# Nanobody design against a DUF6894 protein

The target is a DUF6894 domain-containing protein from Methylobacterium.

Target sequence: MPRYFFDVMDSTQSVPDEAGLDCRDLGEACRQAHALIAEAMSGPESTRIDWCAWRVEVRDEARGLVFTVPFLPR

Starting nanobody, numbered sequentially like the target: QVQLQESGGGLVQAGGSLRLSCAASGNTSGIQLMGWYRQAPGKEREFVASISIGGSTSYADSVKGRFTISRDNAKNTVYLQMNSLKPEDTAVYYCAVDKLELSGRPKWSDYWGQGTQVTVSS

Modelled complex:
Amino acid sequence: MPRYFFDVMDSTQSVPDEAGLDCRDLGEACRQAHALIAEAMSGPESTRIDWCAWRVEVRDEARGLVFTVPFLPR
Amino acid sequence: QVQLQESGGGLVQAGGSLRLSCAASGNTSGIQLMGWYRQAPGKEREFVASISIGGSTSYADSVKGRFTISRDNAKNTVYLQMNSLKPEDTAVYYCAVDKLELSGRPKWSDYWGQGTQVTVSS
Repeated sequence: MPRYFFDVMDSTQSVPDEAGLDCRDLGEACRQAHALIAEAMSGPESTRIDWCAWRVEVRDEARGLVFTVPFLPR
Repeated sequence: QVQLQESGGGLVQAGGSLRLSCAASGNTSGIQLMGWYRQAPGKEREFVASISIGGSTSYADSVKGRFTISRDNAKNTVYLQMNSLKPEDTAVYYCAVDKLELSGRPKWSDYWGQGTQVTVSS
């Protein structure tokens, strides 16, 4: 089962995903990226963070970028 | 694990000023917010001010224009400059940080200082 890493970042910082998740395919990885965004933005103080430049960079086991999901829609 | 060390509290007359400091140490990677809360006797803890790692600030309405939060990124230290103090500002002031970690899933953790007493006499 492929493993994907869901690093989150804005223009000034990065929070790496050290463990990753095993996903059957890219469809599951995409769903997990969106679930990650929802969970991160549901934190108790999340309204005090400006999310507009934040994104998820999804990487494979070779650390190659597979796709990116912005936290906020365009 | 994050340890928070607060300082700067004390007794001051109404109209006076104090500057609170809070230094974060330990595993500070992933801290997204640093801020101040306060709790007066018999009341619930209330938000005072916060600053994000990107520099965005938020204030409770009761302190806007009188309190200023700032951050020294090199020292992982947050400051609260409190001016025009009123007896209503009397409380224990707590430093808090909110940290985002990822291990497949996101996790928010909050860490709190021990509190520092601010007493404003009339």

All structures and binding outcomes here are computer predictions, not measurements.

## 1. S58N + G104I

In the starting binder, our first template, S58 in CDR2 rests against target R48, and G104 in CDR3 hydrogen-bonds through its backbone to target D17. With S58N + G104I, predicted binding drops sharply. The model finds no reliable placement for the binder. A branched side chain may not fit where glycine sits, but either mutation could be responsible.

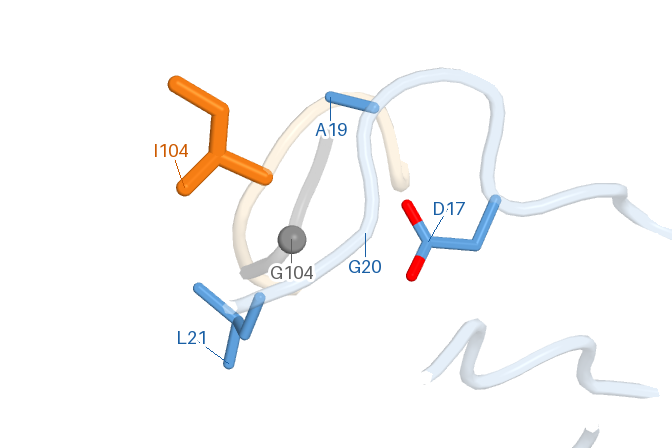
G104I laid onto the template's pose near target D17, A19, G20 and L21, with the old side chain gray, the new one orange and target residues blue. Only one of the repeated predictions is pictured each time, with dashes for its possible hydrogen bonds; a bond that most other predictions lack is treated as absent in the text.

## 2. Q32M

Binder Q32, in CDR1, hydrogen-bonds to target Q13 and touches W54. In silico, the Q32M variant's affinity is on par with the template's. Methionine lies against target I49, W51 and W54, but the Q13 bond is gone, as is the one from binder Y37 to target E45. Added hydrophobic contact plausibly offsets the lost polar bonds. The template is unchanged.

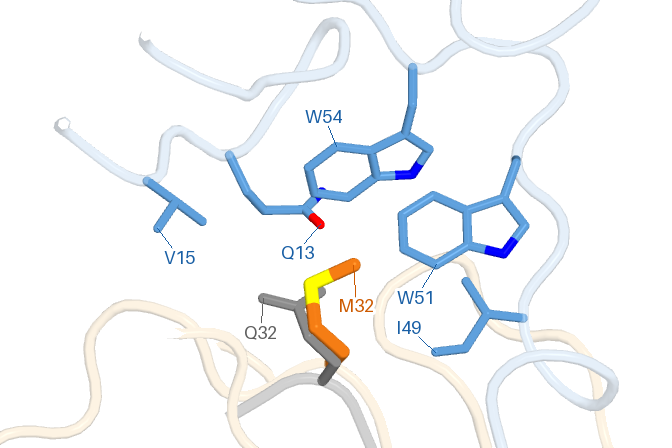
Q32M with target Q13, V15, I49, W51 and W54.

## 3. L33N + L102K

Binder L33, in CDR1, touches target E45, R48 and I49, while L102 in CDR3 covers D7, V8, V15, P16, D17 and L36. For L33N + L102K, the prediction is much worse binding. The pose shifts, leaving the asparagine with only target E45 and the lysine with only V15. Polar replacements probably serve poorly where the leucines bury surface, though their separate costs are unknown.

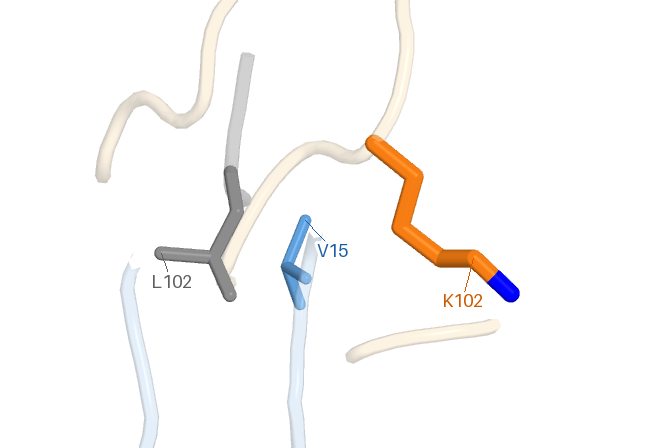
L102K beside target V15, with the old binder laid onto the new pose.

## 4. P106R

Binder P106, in CDR3, sits against L36, E39 and A40 on a target helix. The complex bearing P106R is likely far looser than the template's. No dependable pose emerges. Although arginine could in principle pair with target E39, this spot seems to suit a compact, nonpolar ring that also stiffens the loop.

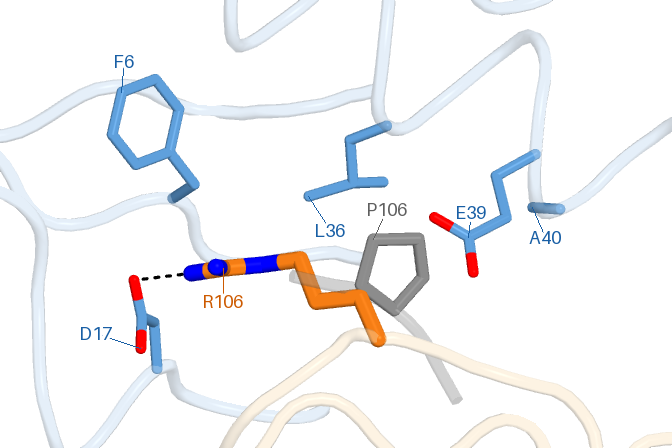
P106R with target F6, D17, L36, E39 and A40.

## 5. S58P

This design changes only binder S58, the neighbor of target R48. After S58P, the binder is predicted to hold the target much more loosely than the template does. The model cannot settle on a binding mode. Proline removes a backbone NH and restricts backbone angles, so it may distort this edge of CDR2.

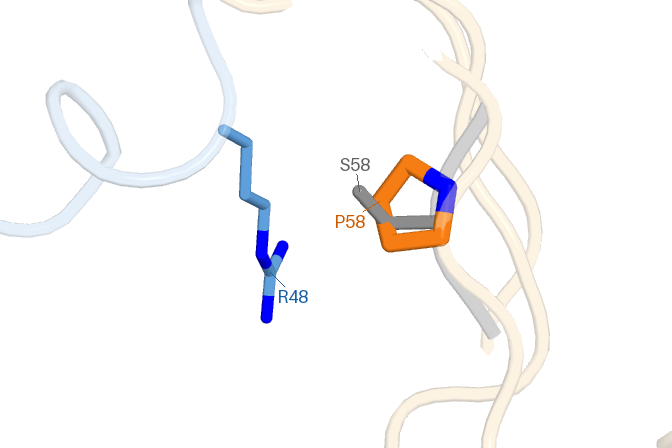
S58P beside target R48.

## 6. S52D

Binder S52, in CDR2, only grazes target R48. The computed effect of S52D on binding is favorable. Aspartate contacts target I49 and hydrogen-bonds to the backbone of target D50. The gain probably comes from giving a nearly idle position a polar anchor, as no salt bridge to R48 appears. This design becomes the template.

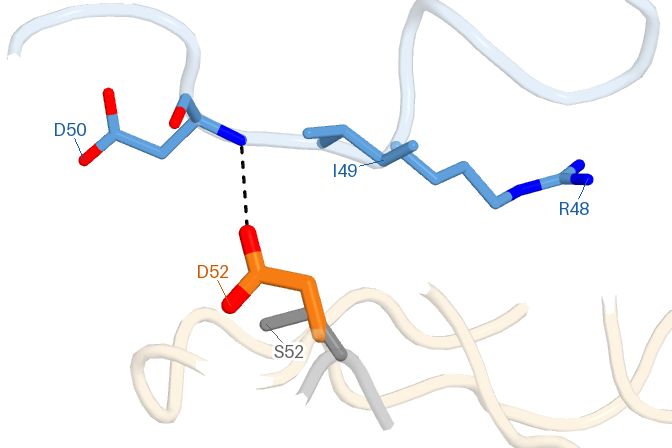
S52D with target R48, I49 and D50.

## 7. R105Y

Binder R105, in CDR3, forms a salt bridge with target E39. With R105Y, predicted binding goes down. Tyrosine still touches E39 but cannot complement its charge, which likely explains the loss. The template keeps arginine.

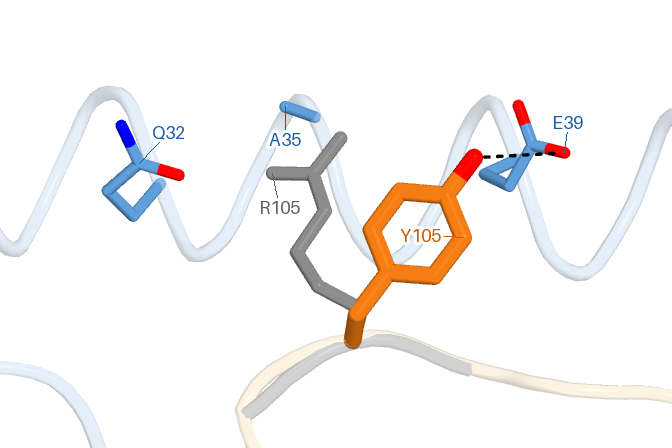
R105Y with target Q32, A35 and E39.

## 8. S58W + P106L

Binder S58 meets target R48, and P106 meets L36, E39 and A40. In silico, the S58W + P106L variant's affinity falls far below the template's. The binder adopts a different pose, with tryptophan against target L26, C30, H34, F67 and V69, and leucine against S42. These contacts replace the original arrangement, suggesting that it cannot accommodate one or both larger side chains.

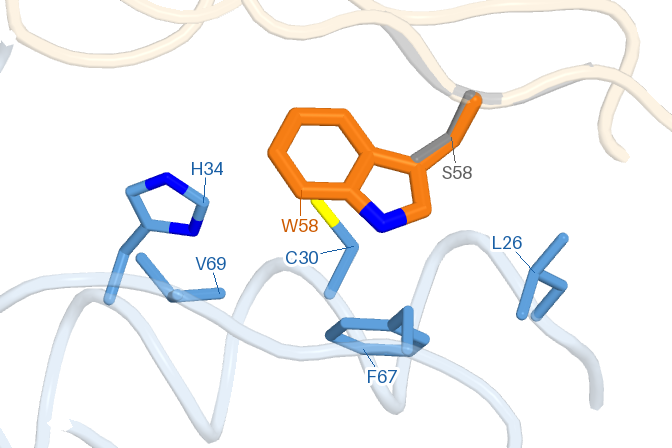
S58W with target L26, C30, H34, F67 and V69, with the old binder laid onto the new pose.

## 9. I53V + L102I

Binder I53, in CDR2, touches target Q13, and L102 now lies over D7, V8, V15, P16 and D17. For I53V + L102I, the prediction is better binding. Valine keeps the Q13 contact. Isoleucine touches target V8, D17 and L36 and gains a backbone-to-backbone hydrogen bond with E18, while binder L33 loses target E45. Isoleucine's branching may help align the backbone for that bond, but the pair shares the credit. Both mutations join S52D in the template.

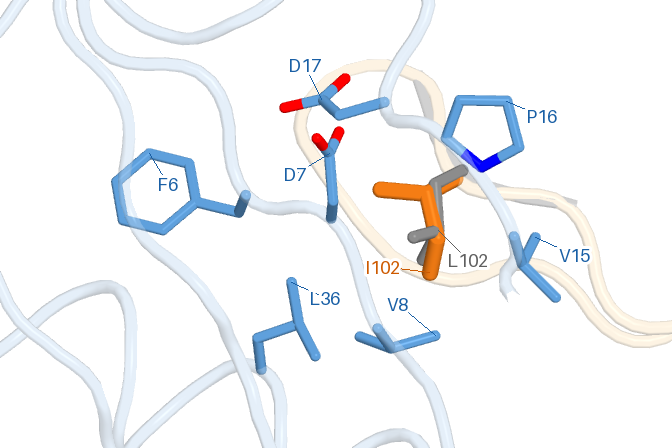
L102I with target F6, D7, V8, V15, P16, D17 and L36.

## 10. S103I

Binder S103, in CDR3, only brushes target D17, E18 and A19. The complex bearing S103I is likely about as tight as the template's. Isoleucine merely skims D17 and A19, so its extra hydrophobic surface probably stays exposed and adds little. Serine stays.

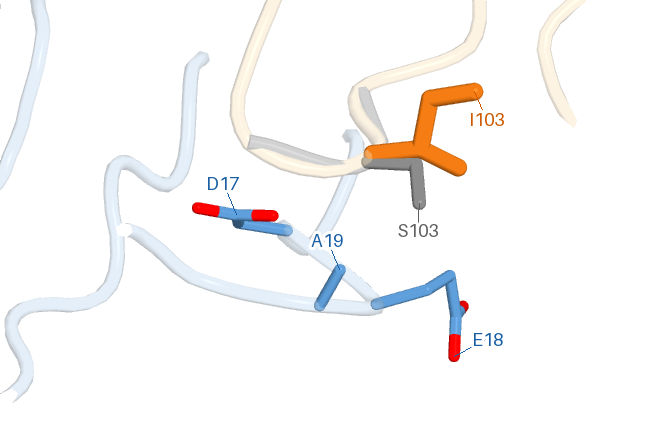
S103I near target D17, E18 and A19.

## 11. G104T + P106M

Binder G104 makes the backbone bond to target D17, and P106 lies on the helix at L36, E39 and A40. After G104T + P106M, the binder is expected to grip far more loosely than the template does. Methionine reaches target V8, L36 and A40, but threonine makes no lasting contact, and binder I102 loses its bond to target E18. Either mutation may be pulling CDR3 off its backbone anchors.

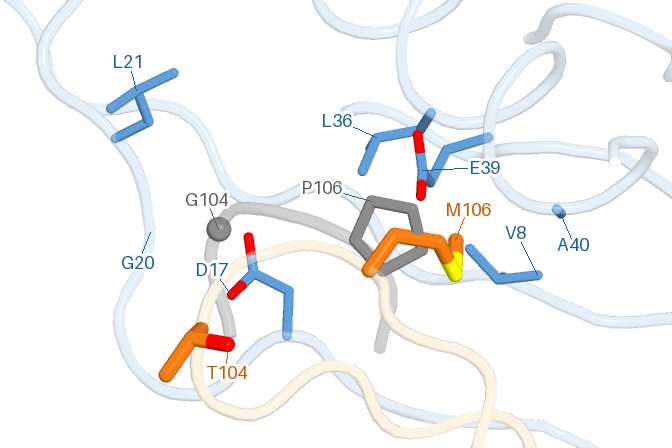
G104T + P106M with target V8, D17, G20, L21, L36, E39 and A40.

## 12. Q32Y

Binder Q32 still bonds to target Q13 and touches W54. The computed effect of Q32Y is strongly unfavorable. Tyrosine hydrogen-bonds to target D10 and touches Q13, V15 and W54, while binder D52 loses target I49 and binder V53 loses target Q13. With gains elsewhere too, the contacts do not fully explain the drop. Perhaps the rigid ring displaces CDR2 where flexible glutamine or methionine can adapt.

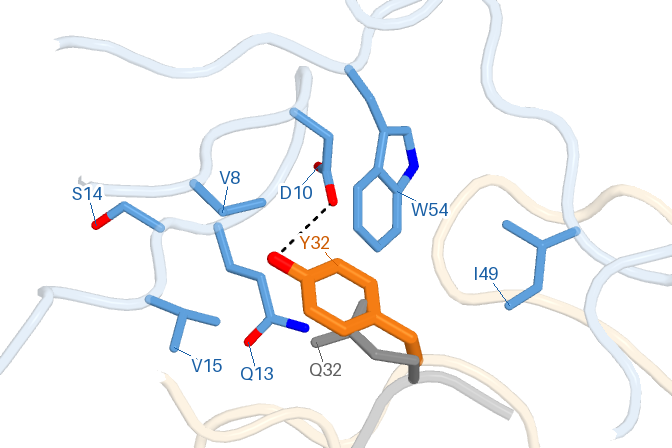
Q32Y with target V8, D10, Q13, S14, V15, I49 and W54.

## 13. V53N

Binder V53 leans on target Q13. With V53N, predicted binding stays about level. Asparagine keeps that contact, and binder L33 picks up target I49. The position apparently accepts a modest polar side chain as well as a nonpolar one. Valine remains in the template.

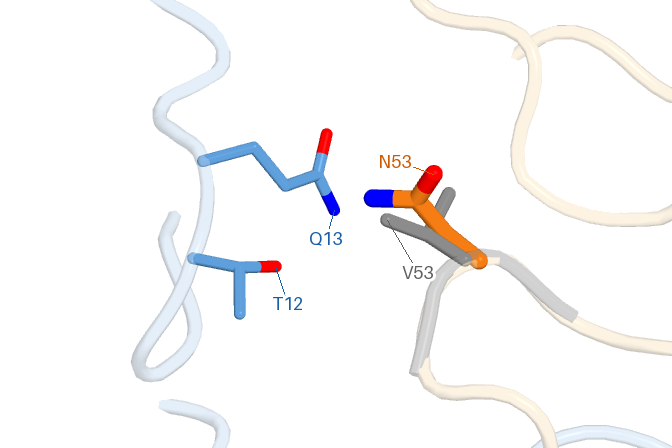
V53N beside target T12 and Q13.

## 14. V53T + I102L

Binder V53 touches target Q13, while I102 contacts V8, D17 and L36 and bonds to the E18 backbone. In silico, the V53T + I102L variant's affinity declines steeply from the template's. Threonine adds hydrogen bonds to target D10 and Q13. Leucine returns to its former contacts, without L36 or the E18 bond. Since position 53 tolerates asparagine, the leucine is the likelier cause, although threonine is never tested alone.

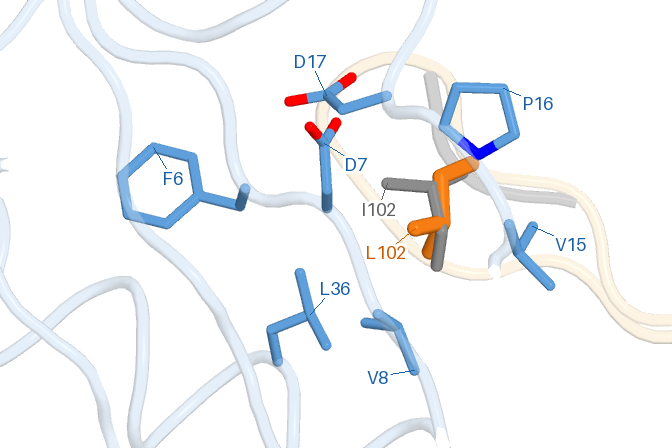
I102L with target F6, D7, V8, V15, P16, D17 and L36.

## 15. S50D + L100R

Binder S50, in CDR2, has only a glancing contact with target R48, and L100 in CDR3 rests on W54. For S50D + L100R, the prediction is much worse binding. No trustworthy pose is found. Arginine may suit the hydrophobic surroundings of target W54 poorly, but the new aspartate could also be at fault.

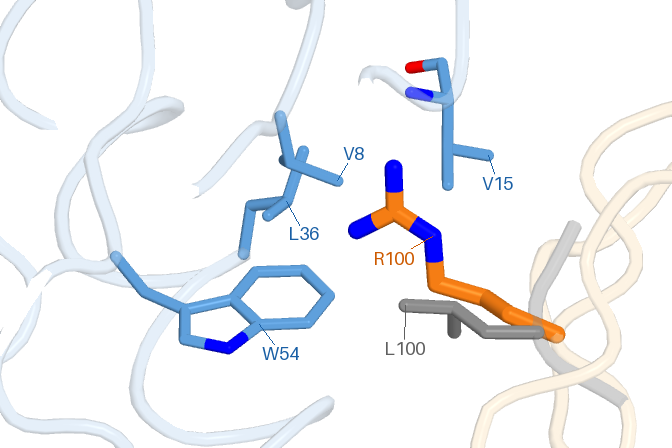
L100R laid onto the template's pose near target V8, V15, L36 and W54.

## 16. G104K

Here binder G104, with its backbone bond to target D17, changes alone. The complex bearing G104K is likely much looser than the template's. Lysine makes no stable contact despite the nearby acid, and binder I102 again loses its bond to target E18. Together with the isoleucine and threonine designs, this suggests that the loop needs glycine's small size or backbone freedom.

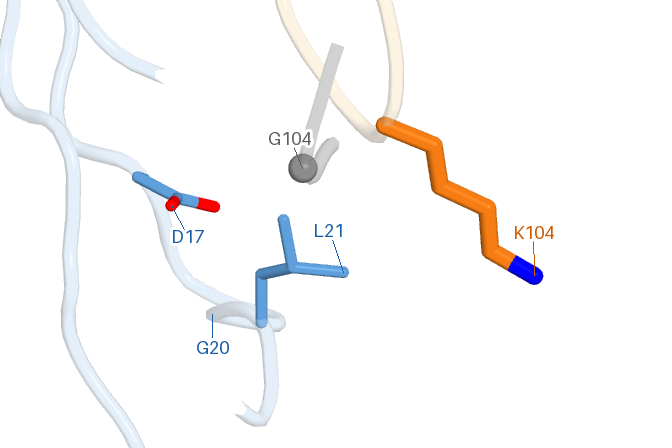
G104K near target D17, G20 and L21.

## What the target wants from a binder

The best design overall is design 9, carrying S52D + I53V + L102I. It has a confidently modelled interface and is predicted to bind far better than the starting nanobody.

Final sequence: QVQLQESGGGLVQAGGSLRLSCAASGNTSGIQLMGWYRQAPGKEREFVASIDVGGSTSYADSVKGRFTISRDNAKNTVYLQMNSLKPEDTAVYYCAVDKLEISGRPKWSDYWGQGTQVTVSS

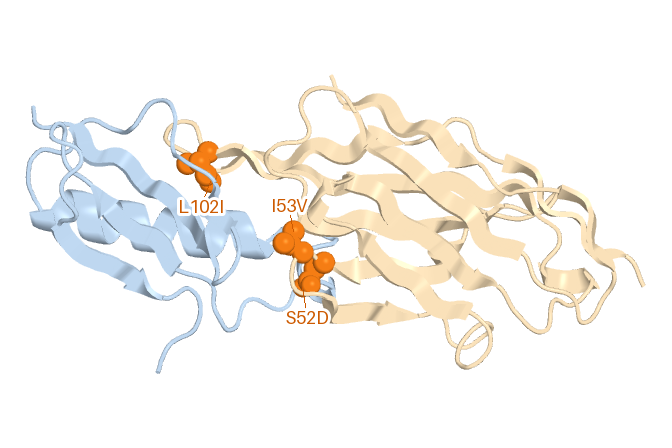
The whole final complex, with the target pale blue, the binder pale orange and side chains that differ from the start as orange spheres.

The predictions favor a CDR3 that pairs nonpolar side chains with backbone hydrogen bonds. Binder I102 covers target V8 and L36 and bonds to E18, G104 bonds to D17, and P106 fits against L36, E39 and A40. Binder L100 rests on target W54, while W108, never mutated, touches I49 and W51 and bonds to the A40 backbone. Arginine is preferred to tyrosine at binder position 105, although its salt bridge is not evident in the final model.

Outside CDR3, the predictions favor aspartate at binder position 52, bonded to the target D50 backbone, and flexible glutamine or methionine at 32, beside target W54. Position 53 accepts valine or asparagine against target Q13. Binder L33, F47 and S58 surround target R48, and Y37 bonds to E45.

They disfavor replacing binder G104 or P106, proline at 58 and tyrosine at 32. Judging only from paired mutations, it also seems best to keep serine at 58 and avoid polar or charged replacements for the nonpolar residues at 33, 100 and 102. Extra contacts offer little predicted benefit when they come at the expense of existing anchors.